# Refining a minibinder against a Streptomyces SH3b domain-containing protein

The target was an SH3b domain-containing protein from Streptomyces, possibly a single domain of it. Its binding site lay in loops offering aromatic, aliphatic and polar side chains, including positively charged arginines.

Target sequence: MSFRRRAGTGLFAVLMAFAVTPTLVTPAEAAVHDCRVSGDRAVCAYVTGIDAGSWLNMRTGPGYGYADVPYGRLNNGAEVGLKCWSTGDGAADNPHSRYWMYIDTGVRAGWVNDWYLDTGDPAVWQQRIPHC

The starting minibinder, 94 residues long: SKKKVEQLVAILKEGDKEKLKAFFKSLSKEELKELIKDFLKALEKGELKPNFKLTPEQKNNSEQTVALAAKRAGASEAQIEFYFEKADKLFEPQ

Predicted structure:
């Protein structure tokens, strides 16, 4: 994990004296990021956690009882825009993960469980992604 | 522009997502529009042979990457639907 820091110019010199700060760590960690989807500013995440040989299907609603979006198959590393969130079925790999994202790939839109996105802590991404 | 379609087909047969993205990025906006127009026309006329040996992952990556490029080039929703239908069969393993 890495430290994230918002330092003012003068603060740098003073903080060296007690740099044993709270050790929020260096993450190449899950978090939403700024991006563009079809040229428009957006908040994005990457698809993660899909088993080799499989894919993630976007659905027409926030659950596995909803149909797949045609041609909406995603692999690990796909970057997707996050439009809004809702709750629904628990993820297949983690029944406690019930947040679903309505996402935009630039050519298709649909729902995926947040478990398969590197969005990180819901308390953080909910500040940026509105509830549908 | 026939040469660019041949280049695109060659890259698609490799199944290399990053090479495909780089190829599209190397084109001007007008070059991309012309390439997509010519590629969709070749698909419509059945001029592209289904001789691709792609894994399911490579197929999905290629389908989405070309669709995104086509949308950037101004392809209509109907053209995107047409592309997906043809590409799904074009990229099936032999």
């Amino acid at each position: 994990m890495s430290f994230r820091r918002r330092a003012g110019t003068g603060l740098f010199a003073v903080l060296m004296a007690f740099a044993v700060t709270p050790t929020l760590v260096t993450p190449a960690e899950a978090a939403v990021h700024d991006c563009r989807v079809s040229g428009d500013r957006a908040v994005c995440a990457y698809v993660t956690g899909i088993d080799a040989g499989s894919w993630l299907n976007m659905r027409t609603g926030p659950g596995y009882g909803y149909a797949d979006v045609p041609y909406g198959r995603l692999n690990n590393g796909a970057e997707v825009g996050l439009k809004c969130w809702s709750t629904g079925d628990g993820a297949a790999d983690n029944p406690h993960s019930r947040y679903w994202m309505y996402i935009d790939t630039g050519v298709r839109a649909g729902w995926v469980n947040d478990w398969y996105l590197d969005t990180g802590d819901p308390a953080v991404w909910q500040q940026r992604i509105p509830h549908c | 522009s026939k040469k660019k379609v041949e280049q695109l087909v060659a890259i698609l047969k490799e199944g290399d997502k990053e090479k495909l993205k780089a190829f599209f990025k190397s084109l001007s906006k007008e070059e991309l529009k012309e390439l997509i127009k010519d590629f969709l026309k070749a698909l419509e006329k059945g001029e592209l042979k289904p001789n691709f040996k792609l894994t399911p992952e490579q197929k999905n990556n290629s389908e989405q990457t070309v669709a995104l490029a086509a949308k950037r080039a101004g392809a209509s929703e109907a053209q995107i639907e047409f592309y997906f239908e043809k590409a799904d069969k074009l990229f099936e393993p032999q």

All structures and binding outcomes here were predicted by computation, with no laboratory measurements behind them.

The binder began with helices 4 and 5 against the site. On helix 4, E57 and N61 hydrogen-bonded to target N75, N60 rested against target R73, Q64 bonded to the backbone of target Y71, and L68 and K71 met target G106 and V107. On helix 5, E77 and E81 formed salt bridges with target R108, F84 lay against target Y71 and R108, and D88 touched target Y71.

Each variant was made from the best design so far and compared with it.

## Variant 1: E to D at position 77, E to S at position 81

This variant was expected to be a weaker binder and was dropped. Both glutamates had paired with target R108. Aspartate keeps the charge with less reach, while serine removes it, so poorer charge pairing was a plausible cause. No reliable complex was modelled, and neither substitution could be singled out.

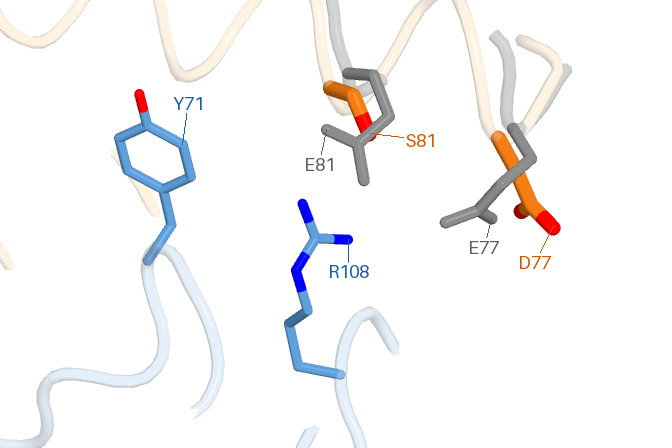
E to D at position 77 and E to S at position 81 near target Y71 and R108, with old side chains gray, new ones orange and target residues blue. The close-ups each come from a single predicted structure, whose polar contacts are dashed; the text goes by what most predictions agree on, which may be fewer bonds.

## Variant 2: K to V at position 71, E to F at position 85

Predicted binding was about the same, so the starting design stayed. Binder V71 kept the contact with target V107 but lacked lysine's hydrogen bond to the target G106 backbone. Position 85 only grazed target Y71 with either side chain. Elsewhere, binder N60 gained a bond to the target R73 backbone and F84 reached target V107, while D88 left target Y71. These shifts may have cancelled out.

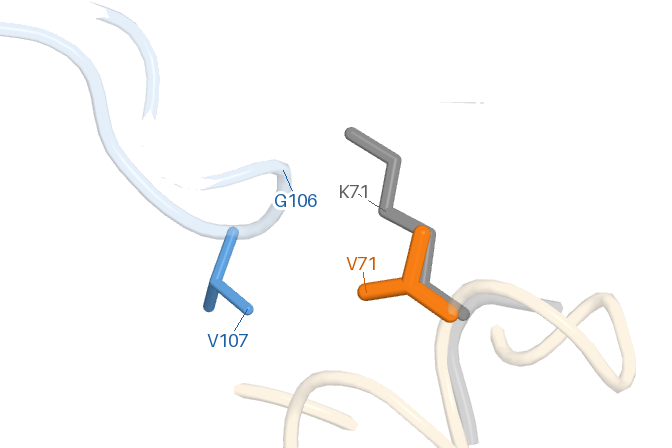
K to V at position 71, beside target G106 and V107.

## Variant 3: I to K at position 80, F to Y at position 84

A much weaker binder was expected, and the pair was discarded. Binder I80 had brushed target R108, and F84 had lain against target Y71 and R108. Lysine may have repelled the arginine, or tyrosine's hydroxyl may have fitted poorly, but there was no dependable model of the complex to check.

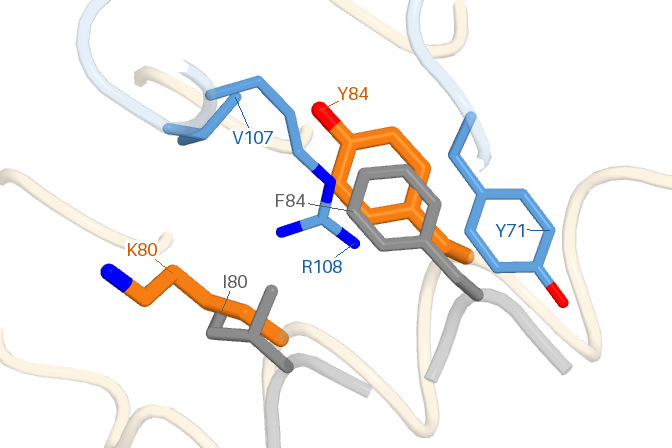
I to K at position 80 and F to Y at position 84, with target Y71, V107 and R108.

## Variant 4: E to R at position 81, E to D at position 85

The result was expected to be a far weaker binder and was set aside. It could not be placed confidently on the target. Binder E85 had been marginal, whereas E81 had formed a salt bridge with target R108, making charge reversal at position 81 the likelier, though unproven, cause.

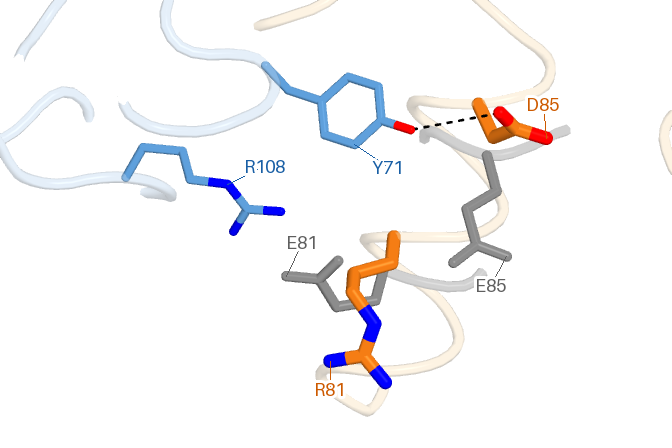
E to R at position 81 and E to D at position 85, near target Y71 and R108.

## Variant 5: N to D at position 61, E to S at position 77

This variant was expected to be a stronger binder and became the best design so far. Binder D61 kept the hydrogen bond to target N75, perhaps benefiting from carboxylate being a good acceptor. S77 had no lasting target contact, so the salt bridge from position 77 to target R108 was dispensable here. Which substitution helped remained unresolved.

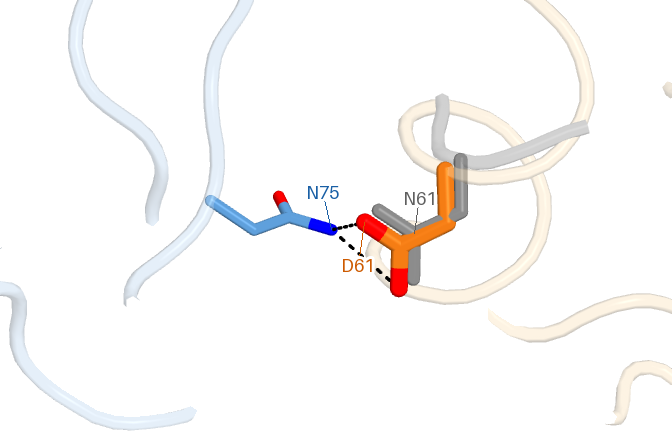
N to D at position 61, beside target N75.

## Variant 6: E to Q at position 31, E to F at position 92

The prediction was for a stronger binder, and both substitutions were carried forward. Position 31, on helix 3, made no steady contact before or after. In a binder loop, F92 settled against target W55 and R73, which glutamate had not engaged. A phenyl ring suits both tryptophan's flat face and arginine's guanidinium group, so this probably contributed. A close approach between the like charges of binder K59 and target R73 also disappeared.

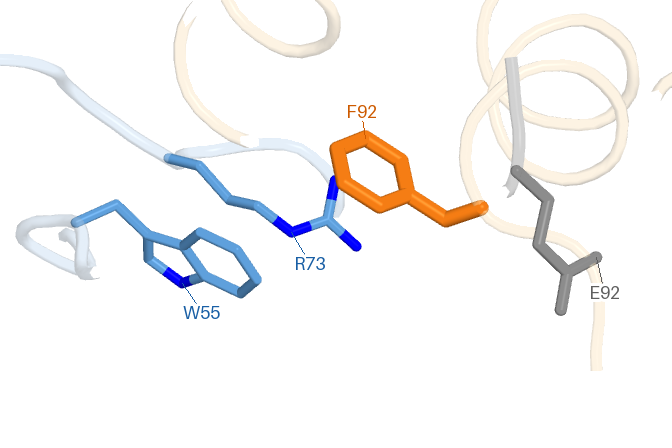
E to F at position 92, with target W55 and R73.

## Variant 7: Q to E at position 7, E to L at position 63

Expected to be a stronger binder, this variant became the best design so far. Position 7, on helix 1, stayed out of the interface. On helix 4, E63 had by now formed a salt bridge with target R73, which L63 merely brushed. Binder N60 gained contact with target W55 and a hydrogen bond to the R73 backbone, while binder P56 lost W55 and F92 lost R73. Better seating of N60 may have outweighed the losses.

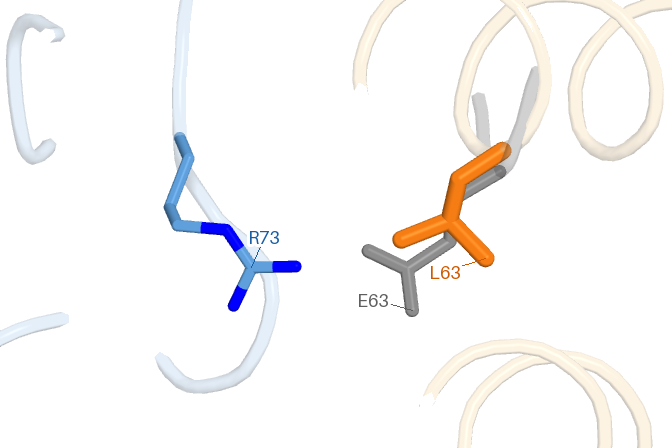
E to L at position 63, beside target R73.

## Variant 8: K to E at position 21, D to A at position 88

This pair was expected to give a weaker binder and was not kept. Position 21, on helix 2, had no stable target contact in either form. Binder A88 still touched target Y71 but could not keep the salt bridge that D88 now made with target R73, and N60 lost target W55. The missing charge pair offered the simplest explanation.

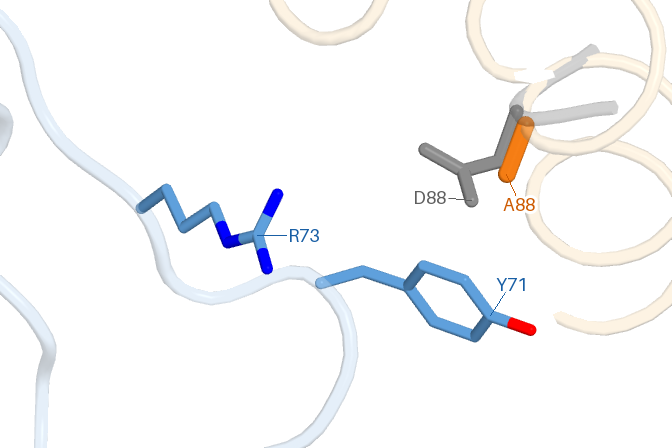
D to A at position 88, with target Y71 and R73.

## Variant 9: E to D at position 57, N to E at position 60

A far weaker binder was predicted, and the variant was dropped. Binder D57 kept its backbone hydrogen bond to target N75 but no longer nestled against it. E60 still touched target R73, yet lost asparagine's contact with W55 and its hydrogen bonds to N75 and the R73 backbone. Glutamate is longer and lacks an amide donor, which could explain this. Binder F84, D88 and F92 also lost contacts.

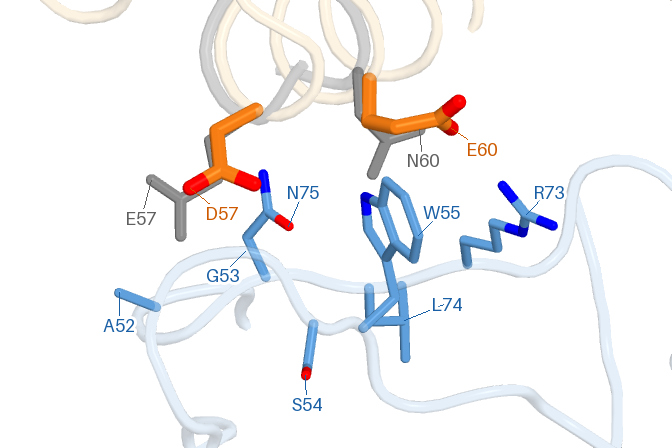
E to D at position 57 and N to E at position 60, among target residues including W55, R73 and N75.

## Variant 10: L to A at position 68, E to F at position 85

The variant was expected to be a weaker binder and went no further. Binder L68 had covered target G106 and V107, whereas the small alanine scarcely reached V107. Position 85 again only skimmed target Y71, so lost hydrophobic packing at position 68 seemed the more likely cause.

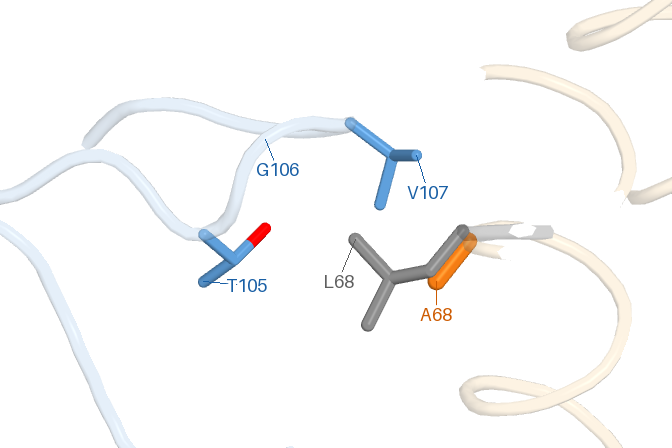
L to A at position 68, with target T105, G106 and V107.

## Variant 11: A to E at position 67, L to E at position 68

These substitutions were expected to make a much weaker binder and were rejected. Binder A67 and L68 had both rested on target V107, with L68 also touching G106. No trustworthy complex emerged, but burying neighbouring carboxylates against a nonpolar patch would probably cost them their water without supplying a partner.

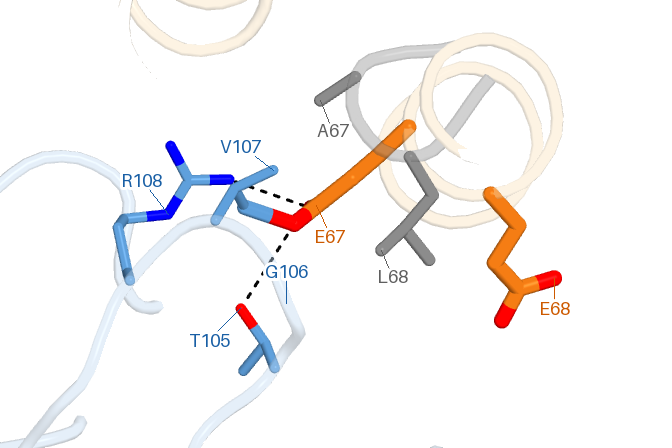
A to E at position 67 and L to E at position 68, near target T105 through R108.

## Variant 12: K to Y at position 71, E to L at position 85

The expectation was a far weaker binder, so neither substitution was kept. Binder Y71 touched target V107 as lysine had, and position 85 remained peripheral, but binder L68 lost its contact with V107. Since valine had been tolerated at position 71, the bulkier ring may have displaced the leucine, though the contacts only partly explained so large a drop.

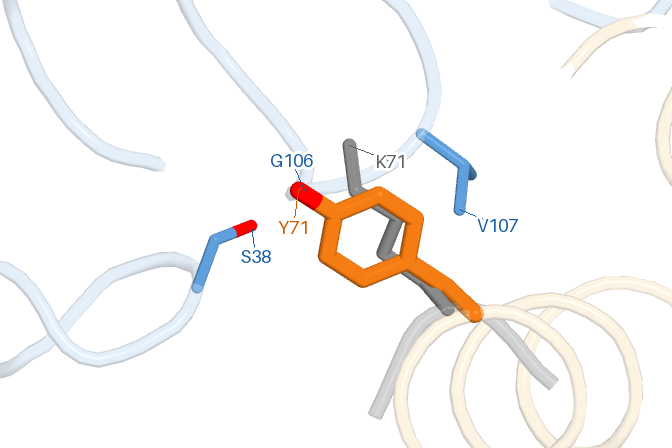
K to Y at position 71, with target S38, G106 and V107.

## Variant 13: E to H at position 57, Q to Y at position 64

This variant was expected to bind about equally well and was not adopted. Binder H57 kept its hold on target N75, reached G53 and W55, and bonded to the S54 backbone. Binder Y64 kept the hydrogen bond to the target Y71 backbone and added packing against L74, T105, V107 and R108. Binder P56 regained target W55, while N60 lost its packing against target R73. The contacts left it unclear why the broader interface brought no predicted gain.

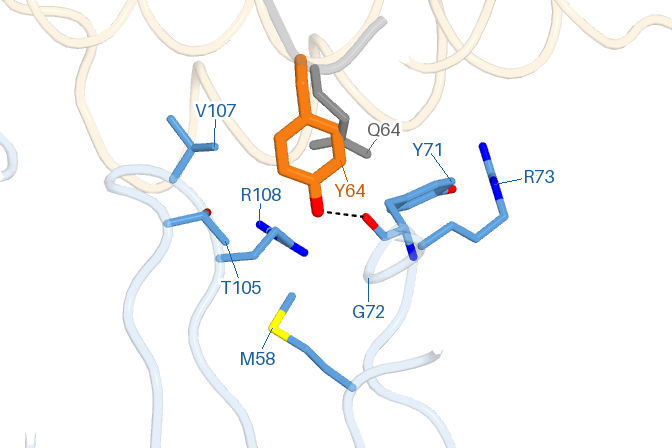
Q to Y at position 64, among target residues including Y71, T105, V107 and R108.

## Variant 14: L to T at position 68, F to R at position 92

Expected to be a much weaker binder, this variant was discarded. The smaller, more polar T68 only grazed target T105 and V107, and R92 lost phenylalanine's contact with target W55. Binder N60 lost W55 and its bond to the target R73 backbone, and the D88 salt bridge broke. Removing hydrophobic contacts from both patches may have loosened the whole interface.

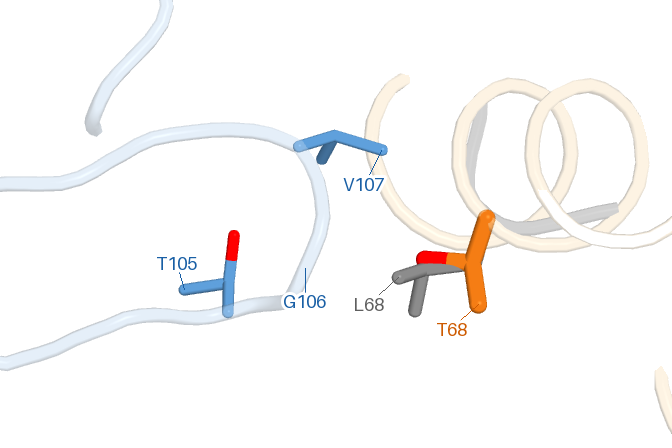
L to T at position 68, beside target T105, G106 and V107.

## Variant 15: F to V at position 84, F to L at position 92

A far weaker binder was expected, leaving the best design so far unchanged. Binder F84 had spanned target Y71, V107 and R108, and F92 had met target W55. The variant had no reliable placement. Both replacements were hydrophobic, suggesting that size or aromatic shape mattered at one or both positions.

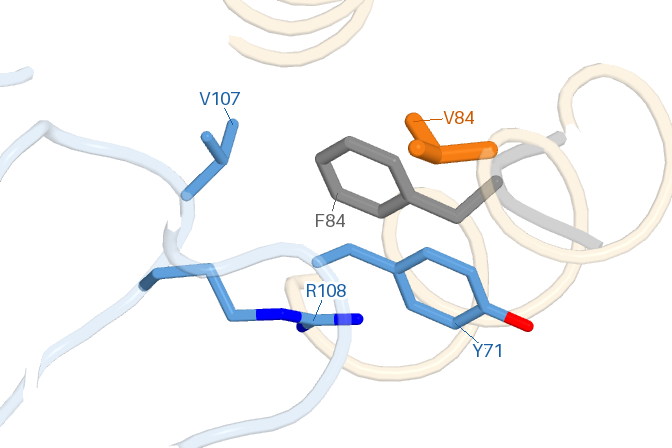
F to V at position 84 near target Y71, V107 and R108, with the variant overlaid on the earlier design's pose.

## Variant 16: E to R at position 81, F to P at position 92

This pair was expected to yield a much weaker binder and was abandoned. The binder sat differently, with R81 against target D93 in place of the salt bridge to R108, and P92 making no persistent contact. Repulsion from target R108 and loss of the ring against W55 may both have encouraged the move.

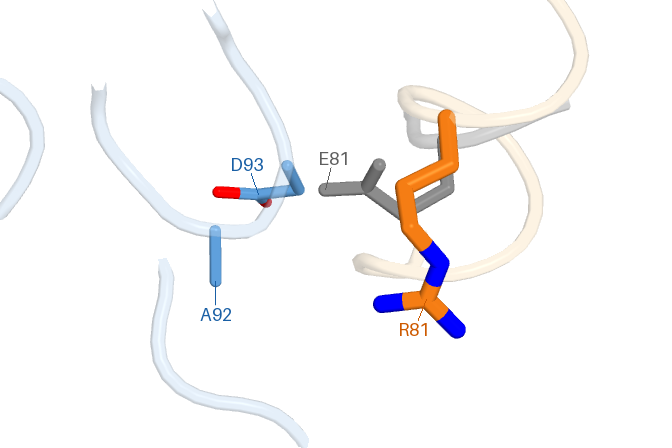
E to R at position 81 near target A92 and D93, with the old binder overlaid on the new pose.

## Variant 17: A to F at position 67, D to W at position 88

The prediction was for a far weaker binder, and the substitutions were not retained. Binder A67 had fitted against target V107, while D88 had touched target Y71 and paired with R73. Large rings may have crowded these spots, and tryptophan removed the charge, but no convincing complex was available to confirm either idea.

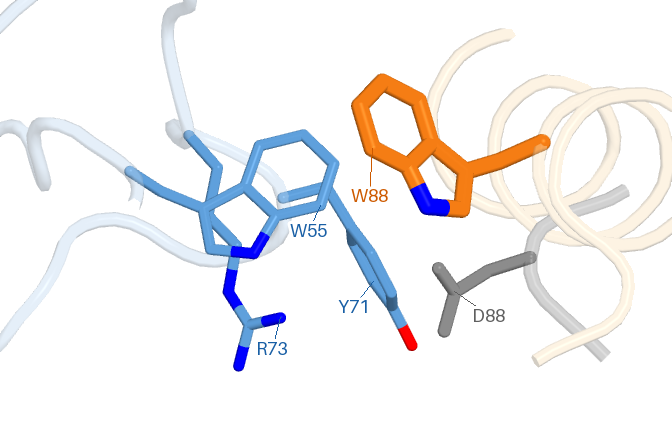
D to W at position 88, with target W55, Y71 and R73.

## The resulting design

Variant 7 was the best overall and was expected to be a far stronger binder than the start. It carried Q to E at position 7, E to Q at position 31, N to D at position 61, E to L at position 63, E to S at position 77 and E to F at position 92.

Final sequence: SKKKVEELVAILKEGDKEKLKAFFKSLSKEQLKELIKDFLKALEKGELKPNFKLTPEQKNDSLQTVALAAKRAGASSAQIEFYFEKADKLFFPQ

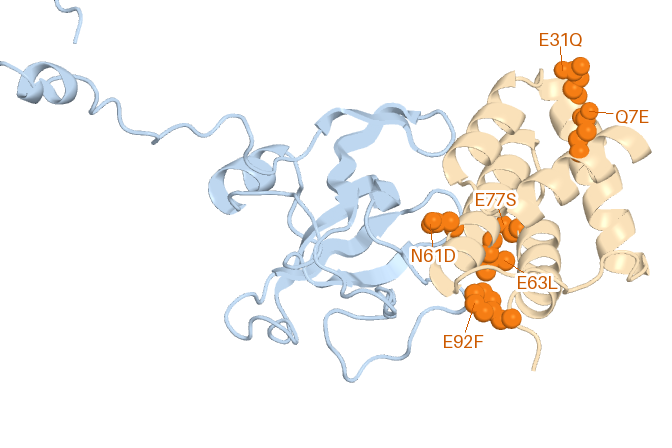
The whole final complex, with the target pale blue, the binder pale orange and side chains that differ from the start as orange spheres.

## What this target wanted from a binder

The final interface was modelled with confidence, though paired substitutions left individual preferences as inferences. On binder helix 4, the predictions favored polar groups at positions 57, 60 and 61 around target N75, particularly an amide at 60, and a hydrogen-bonding residue at 64 facing the target Y71 backbone. Against target G106 and V107, they favored a small residue at 67 and leucine at 68, with lysine or valine at 71.

On helix 5 and the following loop, they favored acids at binder positions 81 and 88, opposite target R108 and R73, and phenylalanines at 84 and 92, against target Y71 and W55 respectively. The salt bridges from binder positions 63 and 77 could be spared.

The changes to avoid were those that accompanied weaker predicted binding at these patches: positive charge near target R108, acids or bulky rings on helix 4 at positions 67, 68 or 71, glutamate at 60, loss of the acid at 81 or 88, and smaller or more polar replacements for binder L68, F84 and F92.